Client: The target is an HPt domain-containing protein from unclassified Bdellovibrionales, possibly just one domain of it: MNAPIGVDADILDGFRKESTQLLQELSKIVEKIESSHDSFPSGCLTDFSQKIDRIMGTAKTIATMSPEHVGLKRIGDLAAVCKAVGYKAAEKKATNLLPLFAAFWTDAIEVIQNLIDALDDADKTNQIFNSFSSVLQSRLQWLAKKVR

The starting minibinder is: MDEESEELLEEFKDADEPFRVLGLAIVILLDAEDDEDFAEISIEAKAERLTVYGLSYDEAYEVAERIYEAAQ

Backbone model:
């Protein structure tokens, strides 16, 4: 039996503030990954994964309590993809694919920030989500050709 | 598959279709990187292999189709 909890405005405000700060840190980590041409940046990838996991976990937890905020679920879903890419990049030591991953992460960070800013606007949330799905498709195409 | 990979797959199960399918396809392509025949086999054969990741055949077929389309 689920607890009858609505999401209070202070919880959402805390999420916005923490996640905006984490996204700024993530952007700097991606820049370090992009500049790591001589050695594989395992520490940056671990740091990236830990921070994106905090955004994912918090967004999904709040979304469970407030499914009317579709943007929270979408933030959680996109963060999960970013985390999965980071985990696999580190596991495979995929140095050759880091520019693709960095480009994807840069786009995804911008989209997550836009979703955070639009949490109260379902139409805007849907516009942001739909436009990013084509970007994700393009990244998959580039990856599939590089791995071939 | 290790515990983090299983946890990641669980996190995708309810994702909206574009993220779920494309995210899974990216992960699987990275895992198949050193499988020299994976790119060449049919969508059906890809789907059969993908069920070892715990996907239903229908879901595995959807992911395999997206990988095939992406490779053109």
């Amino acid at each position: 039996m689920n607890a009858p909890i609505g999401v209070d405005a202070d919880i959402l405000d805390g999420f916005r503030k923490e996640s905006t700060q984490l996204l700024q840190e993530l952007s700097k980590i991606v820049e370090k990954i992009e500049s790591s041409h001589d050695s594989f940046p395992s520490g940056c990838l671990t740091d990236f994964s830990q921070k994106i996991d905090r955004i994912m976990g918090t967004a999904k937890t709040i979304a469970t309590m407030s499914p009317e905020h579709v943007g929270l679920k979408r933030i959680g879903d996109l963060a999960a993809v970013c985390k999965a890419v980071g985990y696999k990049a580190a596991e495979k030591k995929a140095t050759n694919l880091l520019p693709l991953f960095a480009a994807f992460w840069t786009d995804a960070i911008e989209v997550i920030q836009n979703l955070i800013d639009a949490l109260d606007d379902a139409d805007k949330t849907n516009q942001i989500f739909n436009s990013f799905s084509s970007v994700l498709q393009s990244r998959l195409q580039w990856l599939a050709k590089k791995v071939r | 598959m290790d515990e983090e990979s299983e946890e990641l797959l669980e996190e995708f199960k309810d994702a909206d279709e574009p993220f779920r399918v494309l995210g899974l396809a990216i992960v699987i392509l990275l895992d198949a990187e050193d499988d020299e025949d994976f790119a060449e086999i049919s969508i059906e054969a890809k789907a059969e292999r993908l069920t070892v990741y715990g996907l239903s055949y229908d879901e595995a077929y959807e992911v395999a189709e997206r990988i095939y389309e992406a490779a053109q």

What does the site look like?

Consultant: It is a helical surface where nonpolar residues, including V81, L136, L140 and L143, lie among charged ones such as R74, D77, K83 and K88. The binder covers it mainly with helices 1 and 2 and their connecting loop. All structures and effects here are computed, with no experimental confirmation.

Client: The first step is A15F. In that loop, the binder's A15 rests against the target's D77. What happens?

Consultant: Predicted binding is essentially unchanged, so the starting design remains the baseline. F15 also reaches the target's A80 and V81, but the binder's F12 loses A80 and its L8 loses K83. The gains and losses may cancel.

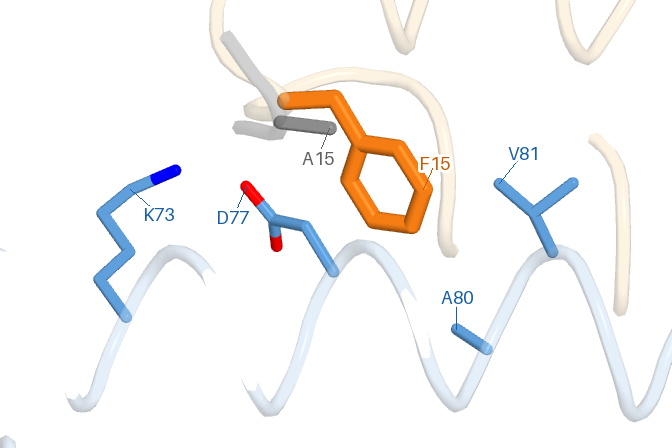
A15F, with the old side chain gray, the new one orange, and target residues K73, D77, A80 and V81 blue. Here and below, any dashes link polar atoms that lie close in one sampled model; the text follows the consensus of the predictions, so the two can differ.

Client: What about A39E, where a loop alanine grazes the target's R148?

Consultant: It is predicted to bind worse. Glutamate might seem a natural partner for arginine, but no reliable pose emerges, so the cause is unclear.

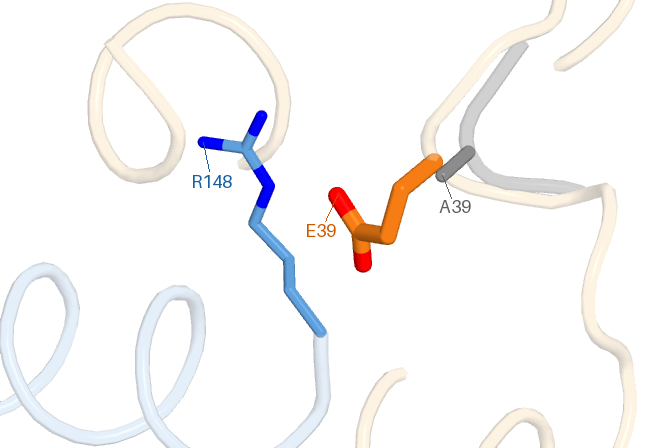
A39E beside the target's R148.

Client: And A15S, at the alanine against the target's D77?

Consultant: The predicted effect is strongly negative. The binder cannot be placed with confidence, so I can only suggest that a polar hydroxyl is costly to bury here.

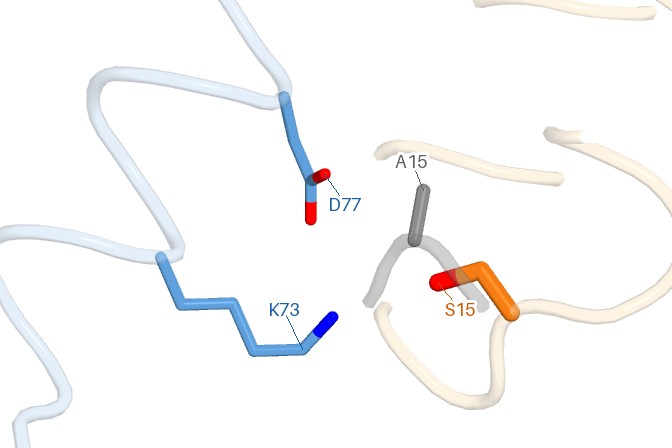
A15S with the target's K73 and D77.

Client: Next is L22F/E33I. L22 in helix 2 touches the target's L136, Q137 and L140, while loop residue E33 touches its V147.

Consultant: This is predicted to bind far better and becomes the baseline. F22 keeps L136 and L140, and I33 meets the target's K92 as well as V147. An aromatic ring may fill the nonpolar surface more fully, and isoleucine may suit valine better than glutamate does, but this step cannot separate them.

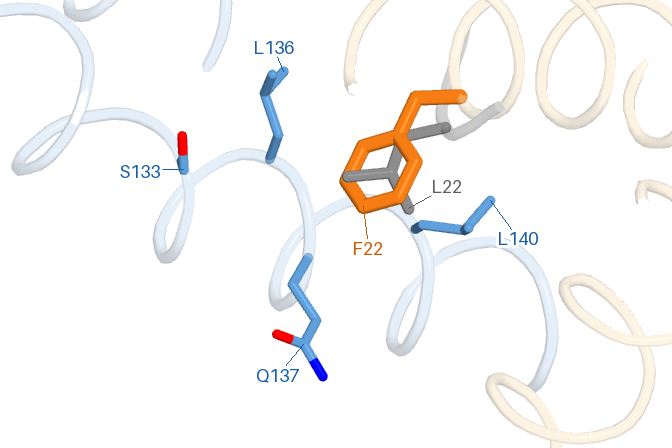
L22F among the target's S133, L136, Q137 and L140.

Client: How does A15M fare, with A15 still against the target's D77?

Consultant: It is predicted to impair binding. M15 extends to the target's A80 and V81, while the binder's F12 loses A80. Phenylalanine does the same without a penalty on the starting design, so these contacts don't explain the decline.

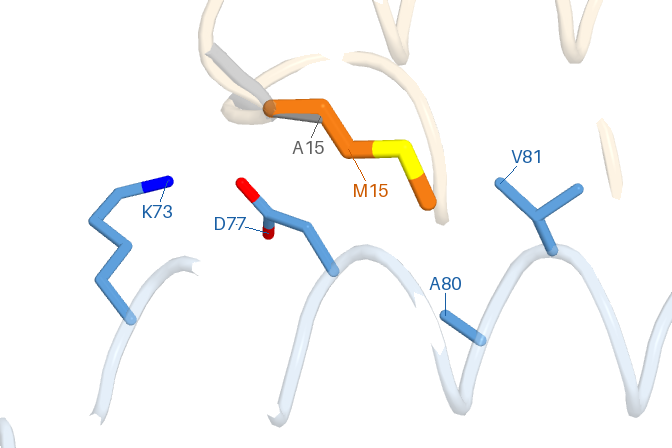
A15M with the target's K73, D77, A80 and V81.

Client: What of F19L? This helix 2 ring contacts the target's R74, D77, L78, V81, F129 and L136.

Consultant: The predicted effect is positive, and the mutation joins the baseline. L19 keeps all those partners except R74. The binder's D16 gains the target's F129 but loses its salt bridge to K73. Leucine probably fits this patch more comfortably while remaining hydrophobic.

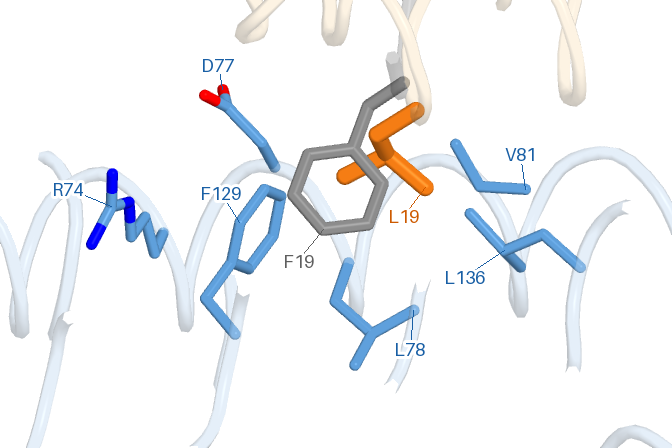
F19L among the target's R74, D77, L78, V81, F129 and L136.

Client: On that baseline, what does A15M do at the alanine touching the target's D77?

Consultant: It is predicted to bind much worse. M15 adds the target's V81, but the binder's F12 loses A80 and its E11 loses a backbone hydrogen bond with K60. Methionine may disturb how helix 1 sits.

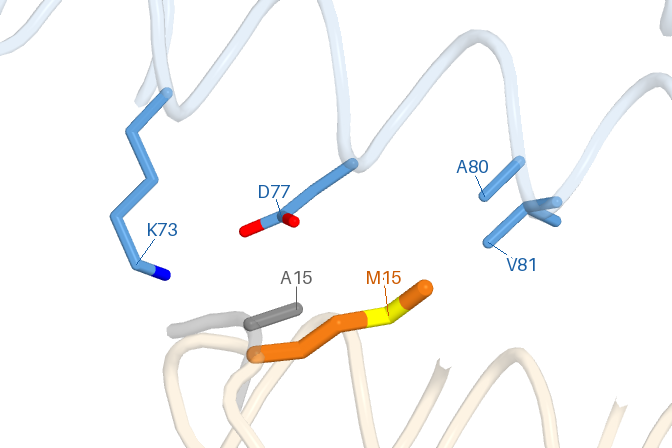
A15M near the target's K73, D77, A80 and V81.

Client: And L24F? L24 is in helix 2 and has no consistent target contact.

Consultant: The predicted effect is neutral, so L24 stays. F24 finds no lasting partner either, presumably because this position lies outside the interface.

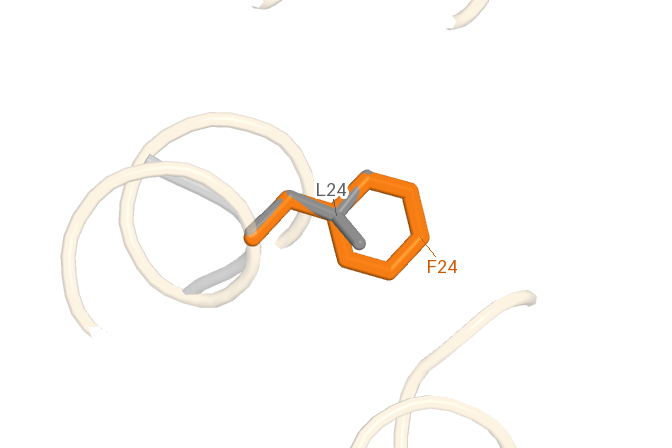
L24F, with no target residue near enough to draw.

Client: Next comes F22L/G23A in helix 2. F22 now contacts the target's V81, F104, L136, R139 and L140, and G23 just brushes V81.

Consultant: The pair is predicted to impair binding. A23 settles against V81, but L22 retains only L136 of the ring's partners and otherwise meets the target's S133 and Q137. Losing the ring's reach is a plausible cause, though the added methyl at 23 could contribute.

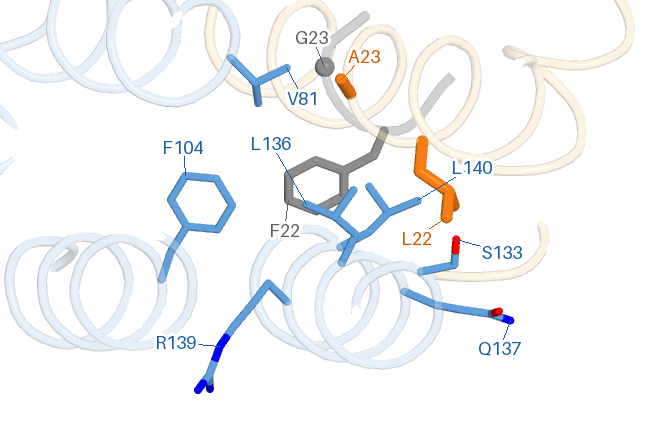
F22L/G23A with target residues including V81, F104, L136, R139 and L140.

Client: What about A71S in helix 4? A71 leans on the target's R148 and makes a backbone hydrogen bond with it.

Consultant: Predicted binding is about the same, and the baseline stands. S71 keeps the hydrogen bond and loses the packing, which suggests that packing matters little.

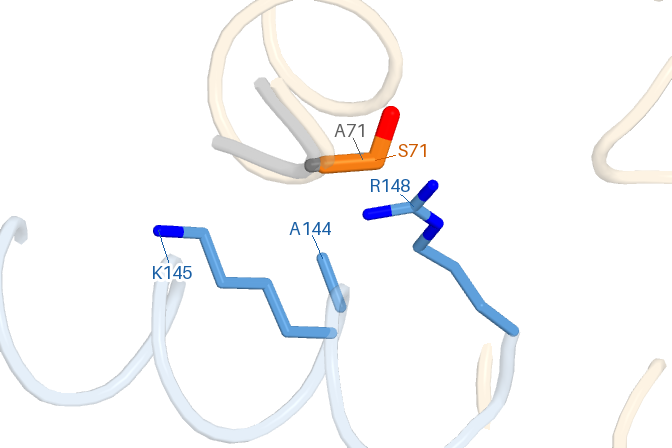
A71S with the target's A144, K145 and R148.

Client: D2I/I33D changes two loop positions. D2 hydrogen-bonds to the target's Y87 near the like-charged E91, and I33 touches its V147.

Consultant: The predicted effect is negative. Neither new residue holds a target contact. Isoleucine's side chain cannot hydrogen-bond and aspartate is a poor match for valine, so either mutation could be responsible.

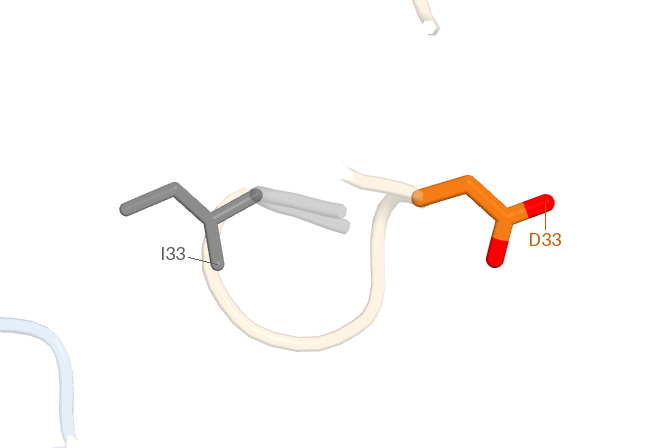
I33D, with the old binder overlaid on the new pose and no target residue near enough to draw.

Client: And E11I in helix 1? E11 forms a salt bridge with the target's K83, touches M56, makes a backbone hydrogen bond with K60 and sits near D53.

Consultant: It is predicted to bind far worse. I11 keeps only M56. Losing the salt bridge and hydrogen bond likely outweighs any relief from repulsion by D53.

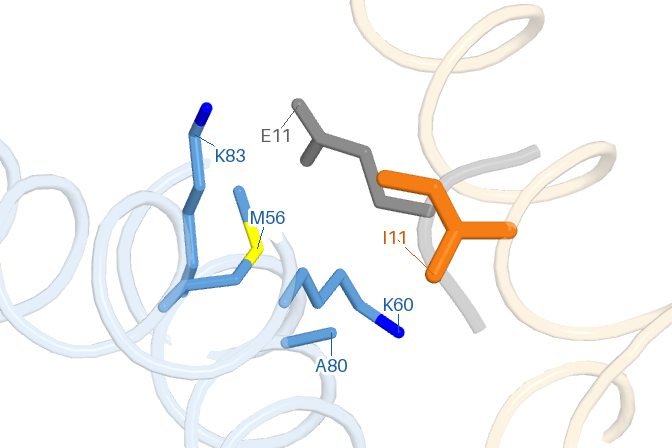
E11I with the target's M56, K60, A80 and K83.

Client: How about A15N, again at the loop alanine against the target's D77?

Consultant: This is predicted to impair binding severely. N15 has no stable contact and the pose shifts, with the binder's S5 and L8 losing the target's K88 and Y87. As with serine, a polar side chain seems poorly tolerated here.

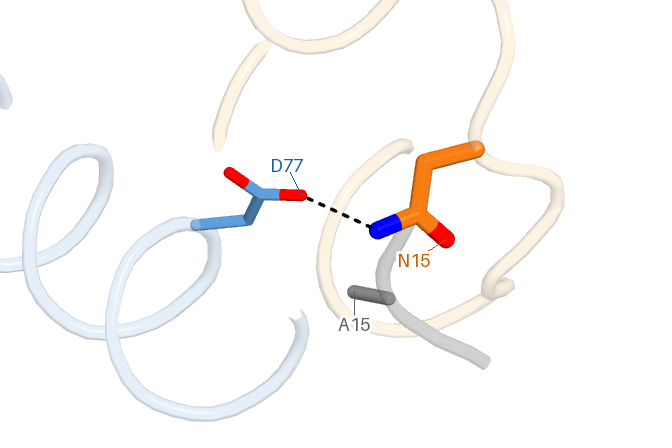
A15N and the target's D77, with the old binder overlaid on the new pose.

Client: Next is D2G/D31A. D2 hydrogen-bonds to the target's Y87, D31 in helix 2 forms a salt bridge with its K88, and both lie near its E91.

Consultant: The predicted effect is strongly negative. G2 loses contact, A31 only skims the target's K88 and K92, and the binder's I33 leaves V147. The lost polar interactions probably matter, though their shares are unknown.

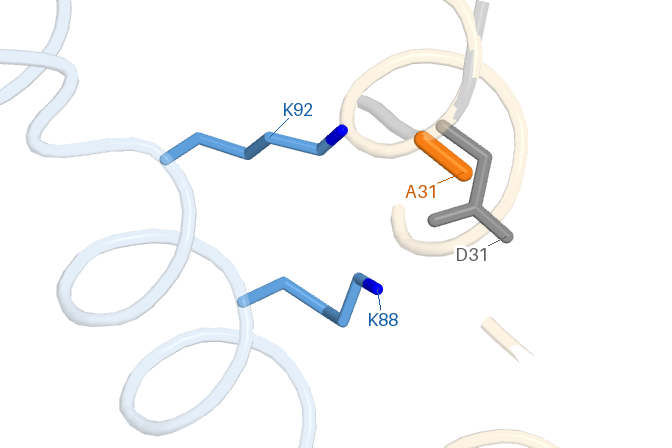
D31A with the target's K88 and K92.

Client: What does D31E do to the aspartate paired with the target's K88?

Consultant: It is predicted to bind worse. E31 forms salt bridges with the target's K88 and K92, but remains near E91, and the binder's I33 loses V147. The longer side chain may nudge the adjoining loop, so an added salt bridge need not help.

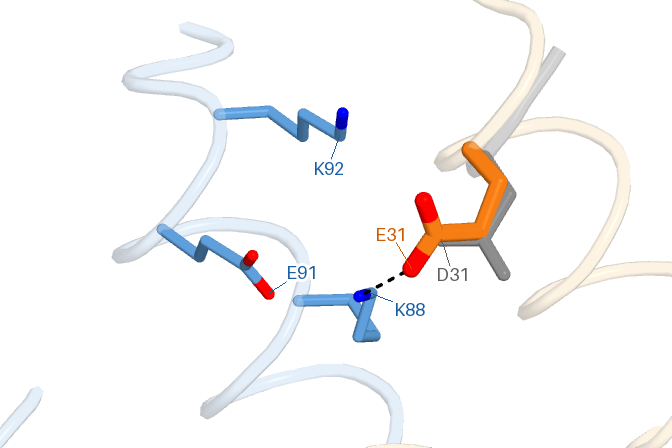
D31E with the target's K88, E91 and K92.

Client: And D16W? This loop aspartate has a salt bridge to the target's R74 and touches its F129.

Consultant: It is predicted to bind much worse. W16 keeps F129 but loses the salt bridge, and the binder shifts, pulling its L8 off the target's A84 and Y87. Lost charge, added bulk or both may unseat the loop.

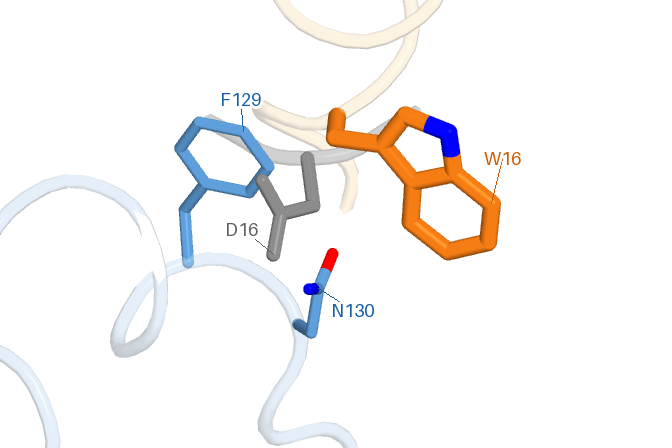
D16W near the target's F129 and N130, with the old binder overlaid on the new pose.

Client: What about E4I/D31E? E4 in helix 1 rests on and hydrogen-bonds to the target's Y87, while D31 pairs with its K88.

Consultant: The predicted effect is negative. I4 loses Y87, and E31 again adds the target's K92 while the binder's I33 loses V147. D31E alone is already unfavorable, so the role of E4I is uncertain.

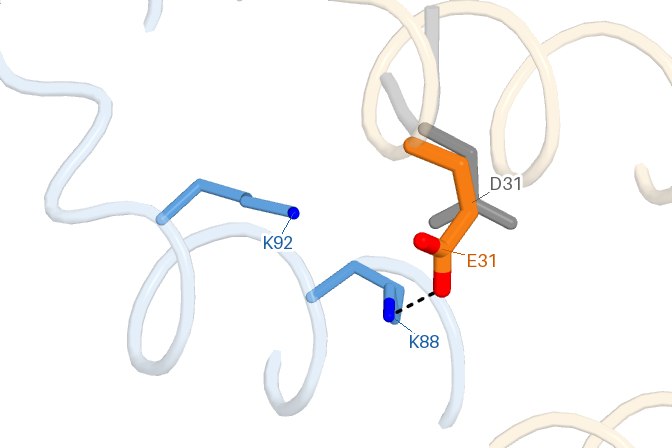
D31E beside the target's K88 and K92.

Client: How does I26V fare? I26 in helix 2 contacts the target's L143.

Consultant: It is predicted to improve binding and enters the baseline. V26 keeps L143 and adds the target's V85, although the binder's A25 loses L140 and its I33 loses V147. The smaller side chain may let helix 2 seat better.

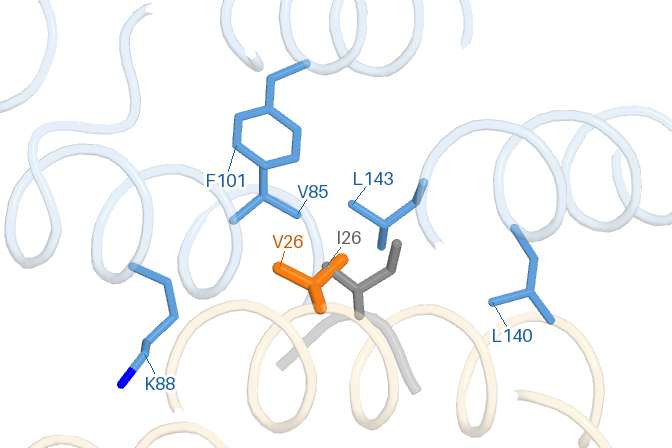
I26V among the target's V85, K88, F101, L140 and L143.

Client: And R66L? R66 in helix 4 only grazes the target's Q137 and L140.

Consultant: It is predicted to impair binding greatly. L66 lies against L140, but the binder's A70 loses L140 and Q141, and its L29 loses A144. The new contact may come at the cost of displacing helix 4.

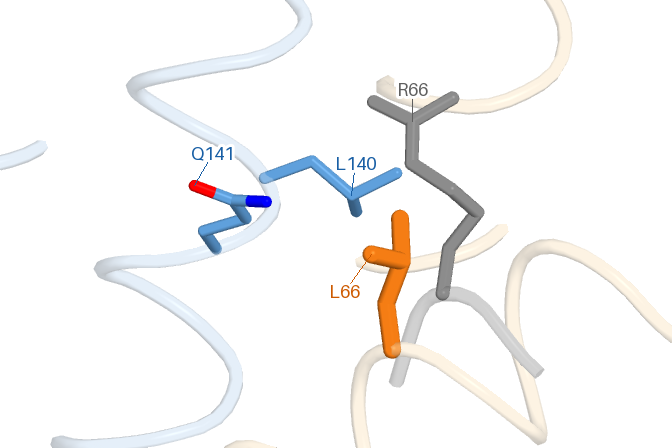
R66L near the target's L140 and Q141, with the old binder overlaid on the new pose.

Client: Which design comes out best overall?

Consultant: The one carrying F19L/L22F/I26V/E33I. It is predicted to bind far better than the start, with a confidently modelled interface: MDEESEELLEEFKDADEPLRVFGLAVVILLDAIDDEDFAEISIEAKAERLTVYGLSYDEAYEVAERIYEAAQ

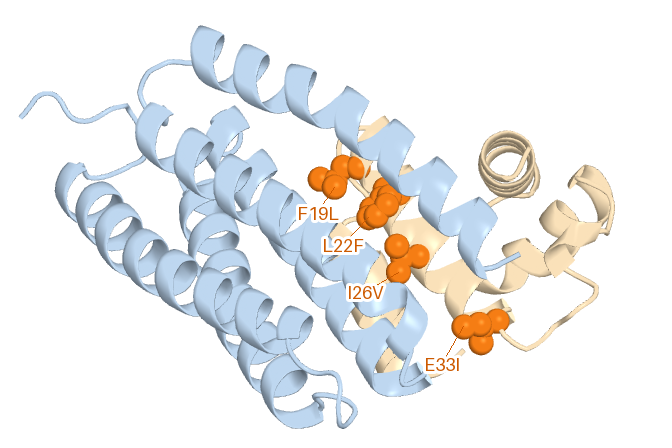
The final complex, with the target pale blue, the binder pale orange and the side chains that differ from the start as orange spheres.

Client: So what does this target want from a binder?

Consultant: The predictions favor a hydrophobic face on helix 2, sized position by position. That means leucine at 19 against the target's L78, V81 and F129, phenylalanine at 22 against its F104, L136 and L140, and valine at 26 against its V85 and L143. The case for the binder's F22 and I33 is less direct, since neither changes alone. Its L29 and L30 extend this face, and its L8 and F12 add packing from helix 1, though none of these is varied.

Around that core, the predictions favor acidic binder residues facing the target's basic ones: E11 with K83, D16 with R74, and D31 with K88, where aspartate does better than glutamate. They also favor keeping the binder's A15, A39 and R66. At 15, phenylalanine is tolerated on the starting design, but serine, asparagine and methionine are best avoided. So are swapping the salt-bridging acids for nonpolar residues and assuming that extra contacts mean a better fit.